The target is 3-demethylubiquinone-9 3-methyltransferase from Nitratireductor.

Target sequence: MKSAPFIWFDRDMEEALRFYVSLFEDAHIDFLNDQPMPPGTPPEQRVRFGGFTLQGQQYLALQAQTDEALNHRFSIMVSCDTQPEIDRLWDALGEGGVFEQCGWVRDRWGLSWQIVPRRLFDLMNSDDLSVVARVGQAMLGMARLEIAKLEAAARD

Starting minibinder sequence: PIRTSRYDARFFLPWLYPFKQMSVIQYQEVKDDYDDAKDNDDDDDEIEDLKIRLKNIQKRIDFFQKNIDKLQAKIDAAESDDEEFDFEFSLN

Folding the sequences together gives this model.
């Protein structure tokens, strides 16, 4: 028995999947299948099915017309070790999308991501509540999360 | 305090729940260690250190819950996503 997240795109699924797998070293498209359609079917009416893997996590994807938008109630969290990793993913995912707050970014296909430093979890798990308070306060004021600022808040 | 909006603040609120839950899980793990230490008649200083740790973790759980309640109240009171308010993630 196997489960996987299933993401519904209204268009451009292949472009999105190729973009996502390009962001990670250990990522690839598993398959892309088109449902046969009558000749002359408009591109927006195509039905496509795909699968992709990001860092060992499998995802399934559907392209089919829908008027429902993706929302913040589903997101992919990426835990990063370095600021260059955060900066690269943040800028790439937010291009043509929406840079939000507290590490949240919505890409141009409407999928939500959280780009976060692993260090944040360590800092927020501190036995010193003053550290937790200062780091949380700093985080509240950020869109893209900055490790150096979180560390600085922790120290003072 | 930081000036924020209902829209922006809703991106911080989902973080507070996982932070609280990590502390809840940690509490249970330390509680199990404490119970094992008592059952094994471990050193009194070790048992006391575990009790102090449990107390500190509980304070962190309460801190997160207080700030969840505070932020949710600000969000609920706002009449639109654009409405701004001040918020401080704090001990008080």
């Amino acid at each position: 028995m196997k489960s996987a997240p299933f993401i519904w795109f209204d268009r451009d699924m292949e472009e999105a999947l190729r973009f996502y797998v390009s962001l990670f070293e250990d990522a690839h498209i598993d398959f892309l299948n088109d449902q046969p359609m009558p000749p002359g079917t408009p591109p927006e009416q195509r039905v496509r099915f795909g699968g992709f893997t990001l860092q060992g996590q499998q995802y399934l994807a559907l392209q089919a017309q829908t008027d429902e938008a993706l929302n913040h109630r589903f997101s992919i969290m990426v835990s990063c070790d370095t600021q260059p990793e955060i900066d690269r993913l943040w800028d790439a995912l937010g291009e043509g999308g929406v840079f939000e707050q507290c590490g949240w970014v919505r890409d141009r296909w409407g999928l939500s991501w959280q780009i976060v430093p692993r260090r944040l979890f360590d800092l927020m798990n501190s036995d010193d509540l003053s550290v937790v308070a200062r780091v949380g306060q700093a985080m509240l004021g950020m869109a893209r999360l900055e490790i150096a600022k979180l560390e600085a808040a922790a120290r003072d | 305090p930081i000036r924020t909006s209902r829209y922006d603040a809703r991106f911080f609120l989902p973080w507070l729940y996982p932070f609280k839950q990590m502390s809840v899980i940690q509490y249970q793990e330390v509680k199990d260690d404490y119970d094992d230490a008592k059952d094994n008649d471990d050193d009194d200083d070790e048992i006391e250190d575990l009790k102090i740790r449990l107390k500190n973790i509980q304070k962190r759980i309460d801190f997160f819950q207080k700030n969840i309640d505070k932020l949710q109240a600000k969000i609920d009171a706002a009449e639109s996503d654009d409405e701004e308010f001040d918020f401080e993630f704090s001990l008080n």

All structures and binding outcomes here are computed predictions, not measurements.

Round 1. The starting binder is the first template, meaning the best design so far. Can you tell whether replacing its residues as F11→Y and F19→Y compromises predicted binding?

Result: Yes, severely, and the template stays. In the binder's first helix, F11 lies against target H72, E100, Q101 and W104, with a backbone hydrogen bond to W104. Y11 hydrogen-bonds to H72 but leaves the others, while binder Y19 loses target M139. The added hydroxyls may fit poorly where plain rings sit, though either replacement could be responsible.

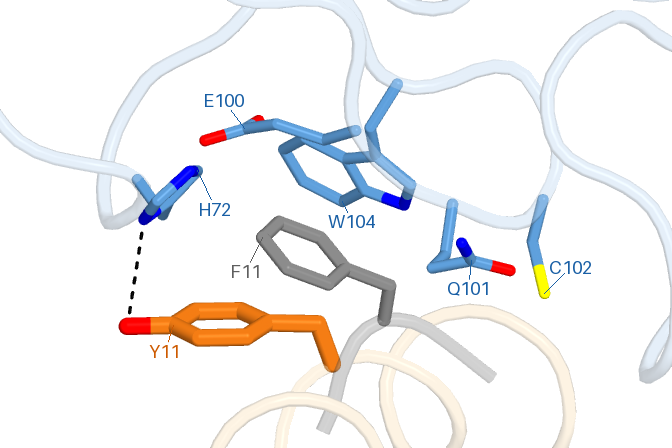
Binder F11→Y with target H72, E100, Q101 and W104, showing the old side chain in gray, the new in orange and target residues in blue. Here and below, any dashes link polar atoms that lie close in one sampled model; a bond that most other predictions lack is treated as absent in the text.

Round 2. Would R10→Q with R53→Q be a gain or a loss for predicted binding?

Result: Neither one, so the template stands. Binder position 10 has no lasting contact in either form, and position 53, in the second helix, gives up only a glancing touch on target D127. Neither charge seems to contribute much.

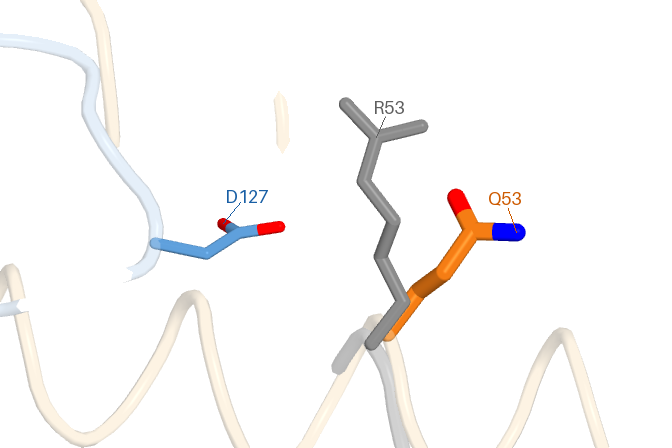
Binder R53→Q with target D127.

Round 3. Consider S5→T with R53→Q. Does the pair raise, lower or preserve modelled binding?

Result: It roughly preserves it, and neither replacement is kept. Position 5, in the binder's first strand, makes no stable contact as serine or threonine. Losing the faint contact between binder R53 and target D127 again appears harmless.

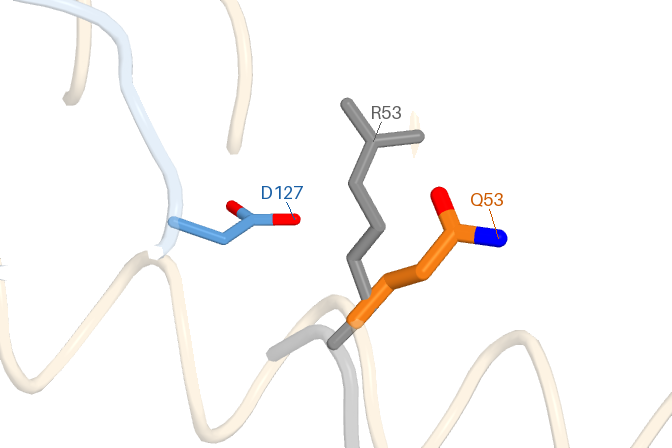
Target D127 and the binder replacement R53→Q.

Round 4. Rate F11→S with F19→I for predicted binding: helps, hurts or neutral?

Result: Hurts, by a wide margin, and the template is unchanged. Binder S11 keeps target Q101 and W104 but loses H72 and E100. Where binder F19 reaches target L120, F121, M124 and M139, I19 meets only M124. Binder W15 also loses its hydrogen bond to the backbone of target C102. The smaller side chains probably leave nonpolar surface uncovered, and new contacts from binder Y7 to target H72 and E100 do not make up the loss.

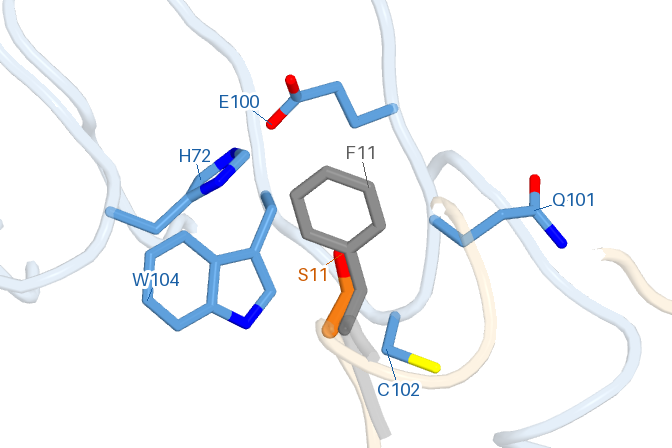
Binder F11→S with target H72, E100, Q101 and W104.

Round 5. Is T4→I with P14→F likely to be harmful to binding?

Result: No, it is predicted to be beneficial, and both replacements enter the template. Binder F14 keeps the proline's contact with target W104 and adds Q114, while I4 grazes target L140. Binder Y7 gains target H72 and a hydrogen bond to E100, although binder F11 loses its backbone bond to W104 and binder F87 leaves L140. Removing proline may let the helix settle more favorably, but the two replacements are not tested apart.

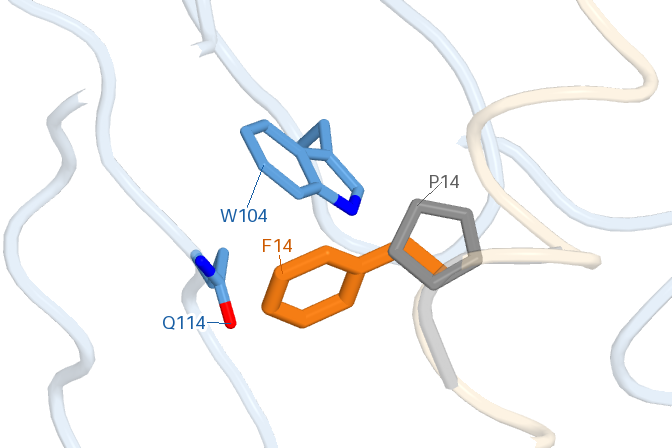
Binder P14→F with target W104 and Q114.

Round 6. Can you tell whether I2→V with R53→Q compromises binding?

Result: Predicted binding is intact, about level with the template, which stays. Binder I2 rests on target Q137 and L140, and the shorter V2 on L140 and G141. Keeping an aliphatic group against L140 may be enough. Binder Q53 again gives up only a marginal contact.

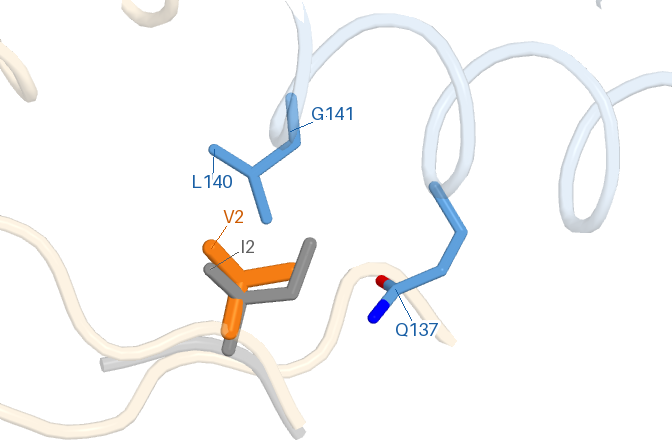
Binder I2→V with target Q137, L140 and G141.

Round 7. Would P1→Q with F12→V be a gain or a loss for binding to the target?

Result: A predicted loss, so both are dropped. Binder F12 spans target C102, G136, M139 and L140, whereas V12 reaches only L140, and binder W15 slips off target M77 and Q114. Binder position 1 brushes target Q137 either way, so the missing ring is the likelier cause. Valine seems too short to cover the surface around a glycine.

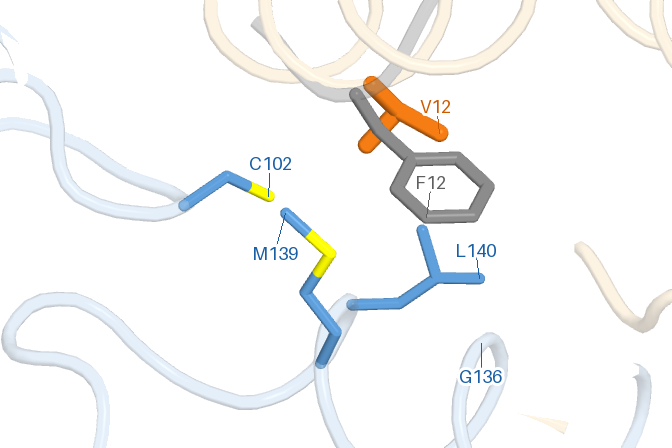
Binder F12→V with target C102, G136, M139 and L140.

Round 8. Consider F19→K with K59→L. Does the pair raise, lower or preserve predicted binding?

Result: It lowers it, and the template holds. Binder K19 keeps target M124 and hydrogen-bonds to N125, but abandons L120, F121 and M139. Binder W15 also loses its bond to target C102. Since binder position 59 only skims target L129 before and after, the cost probably comes from trading a ring for a charge at a hydrophobic patch.

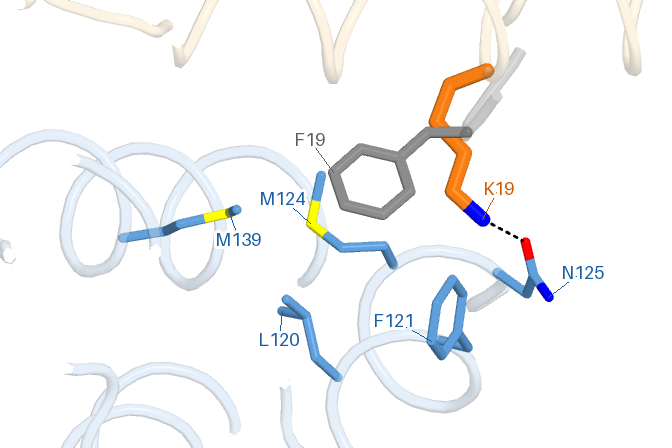
Binder F19→K with target L120, F121, M124, N125 and M139.

Round 9. Rate N56→Y with R60→N for modelled binding: helps, hurts or neutral?

Result: Hurts, and neither is carried forward. In the binder's second helix, R60 forms a salt bridge with target D127 and hydrogen-bonds to the backbone of N125 and S126. N60 retains the S126 bond and contact with target L129, but loses N125 and D127. Binder position 56 loses its light touch on D127 too. Asparagine plausibly lacks the reach and charge that this target loop favors.

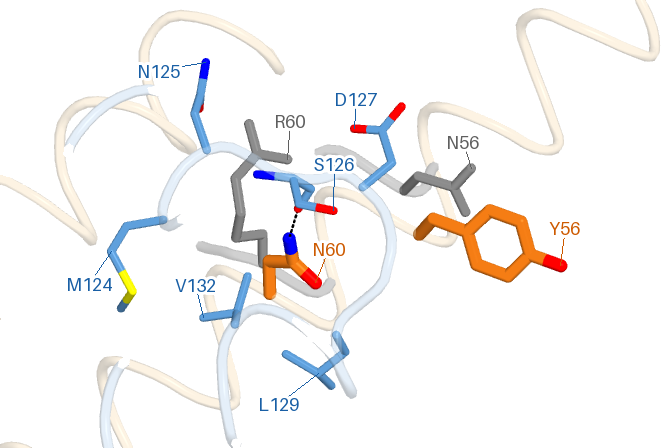
Binder R60→N and N56→Y with target N125, S126, D127 and L129.

Round 10. Is F12→E with W15→L likely to be harmful to binding?

Result: Yes, it is predicted to be harmful, so the template remains. Binder W15 nestles among target M77, Q114, V116, F121 and M139 and hydrogen-bonds to the backbone of C102. L15 touches only C102 and M139, and its side chain cannot donate a hydrogen bond. Binder E12 loses target G136 and M139 and brings a charge beside L140. Both replacements may weaken the same largely nonpolar core.

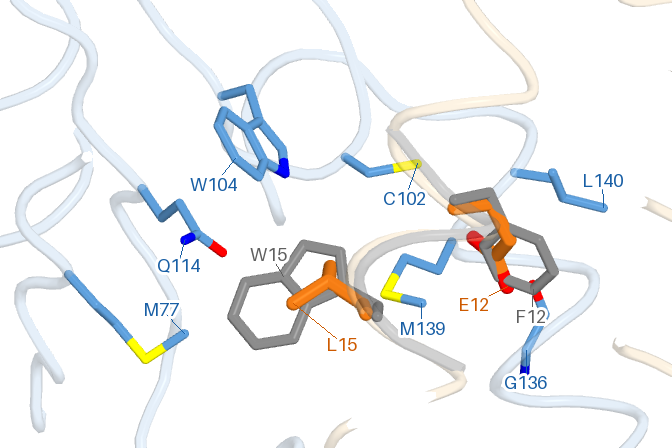
Binder W15→L and F12→E with target M77, C102, Q114, G136, M139 and L140.

Round 11. Can you tell whether F11→I with R60→N compromises binding?

Result: Yes, predicted binding is compromised, and the pair is set aside. Binder I11 keeps target H72, E100 and W104, exchanging Q101 for C102. Binder N60 again forfeits the salt bridge to target D127 and the bond to N125. That loss could account for the outcome, so the effect of isoleucine itself is uncertain.

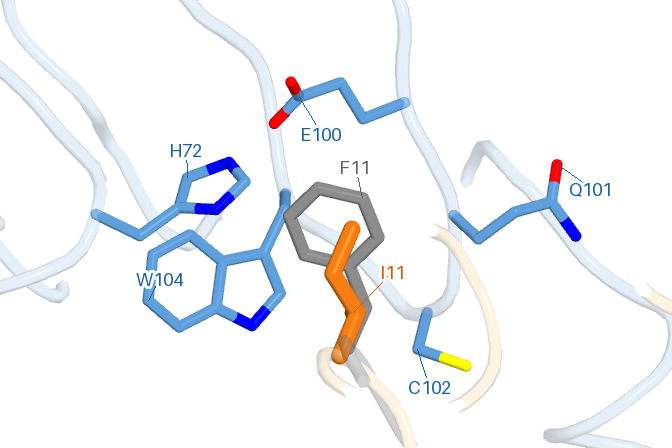
Binder F11→I with target H72, E100, Q101, C102 and W104.

Round 12. Would F64→Y with N67→H be a gain or a loss for binding to the target?

Result: A predicted gain, and both join the template. In the binder's second helix, Y64 sits against target M124 and V132 as phenylalanine does, and adds a hydrogen bond to the M124 backbone. Binder position 67 has no persistent contact in either form. A hydroxyl that finds a partner without sacrificing the ring's packing is the likelier explanation, though an indirect contribution from H67 is possible.

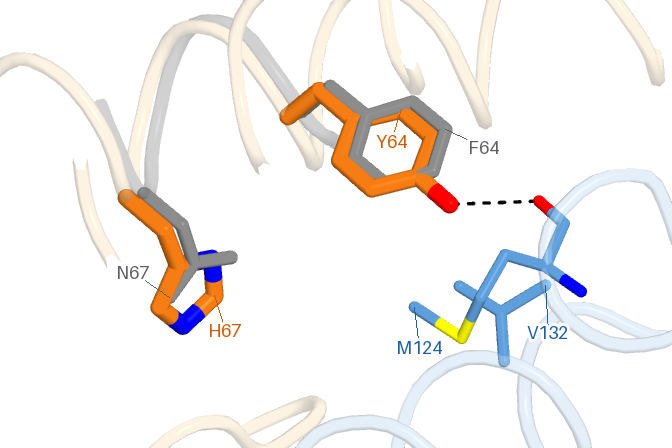
Binder F64→Y and N67→H with target M124 and V132.

Round 13. Consider F14→P with Y64→F. Does the pair raise, lower or preserve computed binding?

Result: It lowers it, so the template keeps F14 and Y64. Binder P14 touches target W104 but not Q114, and binder F64 cannot make the hydrogen bond to target M124. Binder I4 and H67 are still present, which suggests that at least one of the reverted positions matters in the earlier gains.

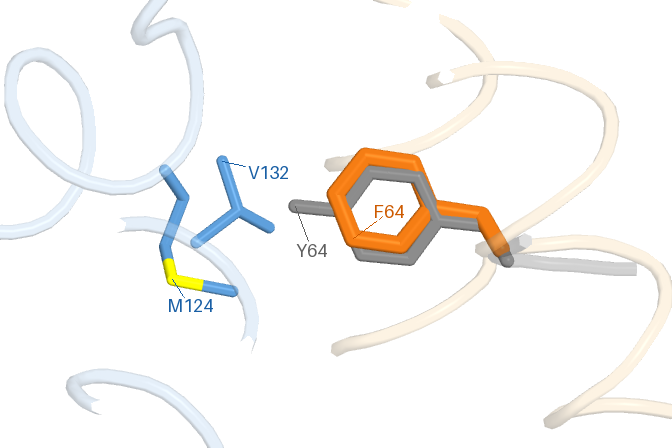
Binder Y64→F with target M124 and V132.

Round 14. Rate F14→S with K20→Y for predicted binding: helps, hurts or neutral?

Result: Neutral, and the template is retained. Binder S14 loses target Q114 but still touches W104 and now hydrogen-bonds to it. Binder position 20 has no regular target partner either way. A large ring therefore seems optional at position 14: the new bond may compensate, or avoiding proline may be what counts.

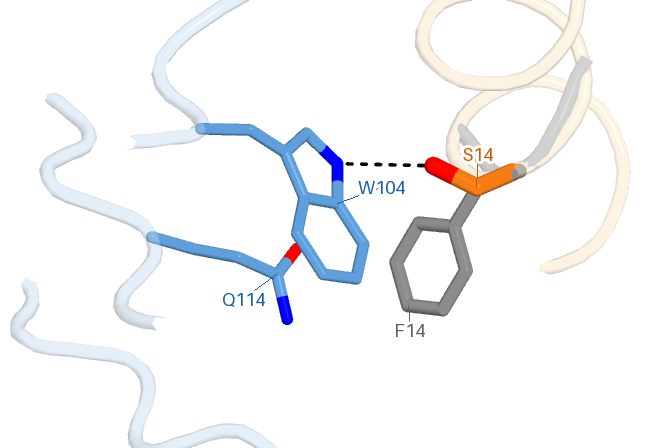
Binder F14→S with target W104 and Q114.

Round 15. Is I2→L with D86→E likely to be harmful to binding?

Result: No, it is predicted to be neutral, and neither is adopted. Binder L2 loses target Q137 but stays on L140, much as valine does. Position 86, in the binder's second strand, remains acidic and without a stable target contact.

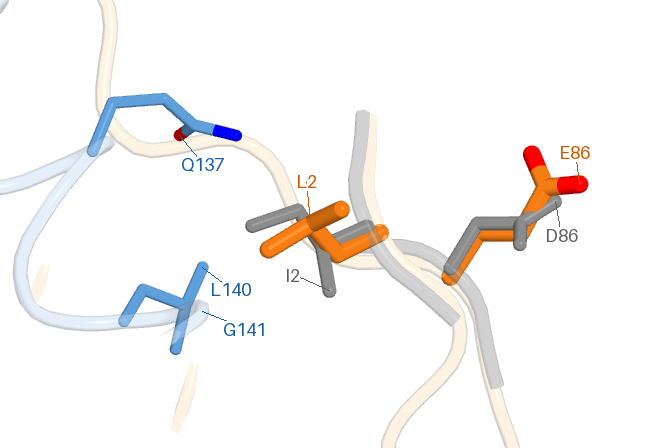
Binder I2→L and D86→E with target Q137, L140 and G141.

Round 16. Can you tell whether F11→H with W15→V compromises binding?

Result: Yes, modelled binding suffers, and the template stays. Binder H11 keeps the phenylalanine's partners and adds hydrogen bonds to target H72, E100 and W104. Binder V15, however, retains only target M139 from the tryptophan's broad footprint and loses the bond to C102. Removing tryptophan probably outweighs anything histidine offers.

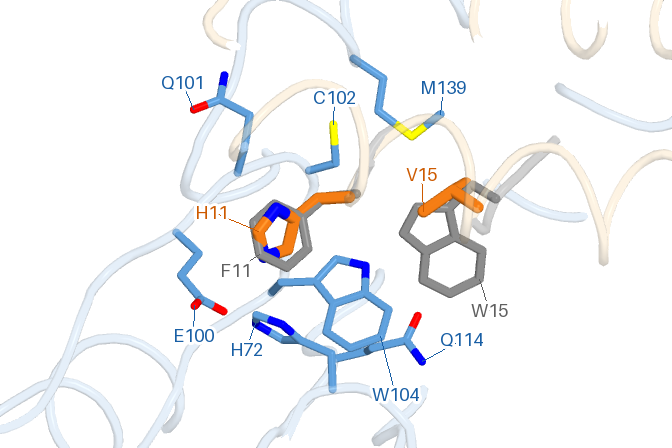
Binder F11→H and W15→V with target H72, E100, C102, W104, Q114 and M139.

The best design overall carries T4→I, P14→F, F64→Y and N67→H. It is predicted to bind far better than the starting binder, and its interface is modelled with confidence.

Final sequence: PIRISRYDARFFLFWLYPFKQMSVIQYQEVKDDYDDAKDNDDDDDEIEDLKIRLKNIQKRIDFYQKHIDKLQAKIDAAESDDEEFDFEFSLN

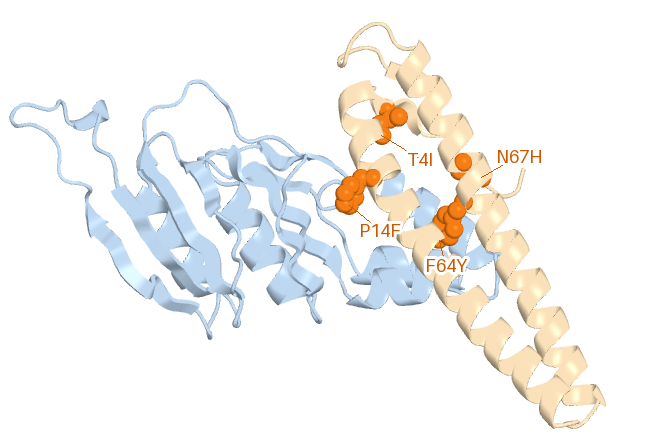
The whole final complex, with the target in pale blue, the binder in pale orange and side chains that differ from the start as orange spheres.

The predictions favor an aromatic face on the binder's first helix: F11 against target H72, E100, Q101 and W104; F12 across target C102, G136, M139 and L140; W15 among target M77, V116, F121 and M139, bonded to the C102 backbone; and F19 on target L120, F121, M124 and M139. On the binder's second helix, they favor a long, positive side chain at position 60 for target D127 and the neighboring backbone, and tyrosine at 64 for the backbone of target M124. Binder F63, F87, F89 and L91 add nonpolar contacts along the target stretch from L129 to L140, but are never varied.

There appears to be more freedom at binder position 2, which accepts isoleucine, valine or leucine, and at 14, where phenylalanine and serine fare alike and proline looks less suitable. Binder positions 5, 10, 20, 53 and 86 tolerate the replacements tried. Because replacements come in pairs, blame for any single one is an inference, but the predictions argue against shrinking the binder's central aromatic residues, placing charges at 12 or 19, or shortening R60. They also suggest that a new hydrogen bond is a poor trade when it costs hydrophobic packing.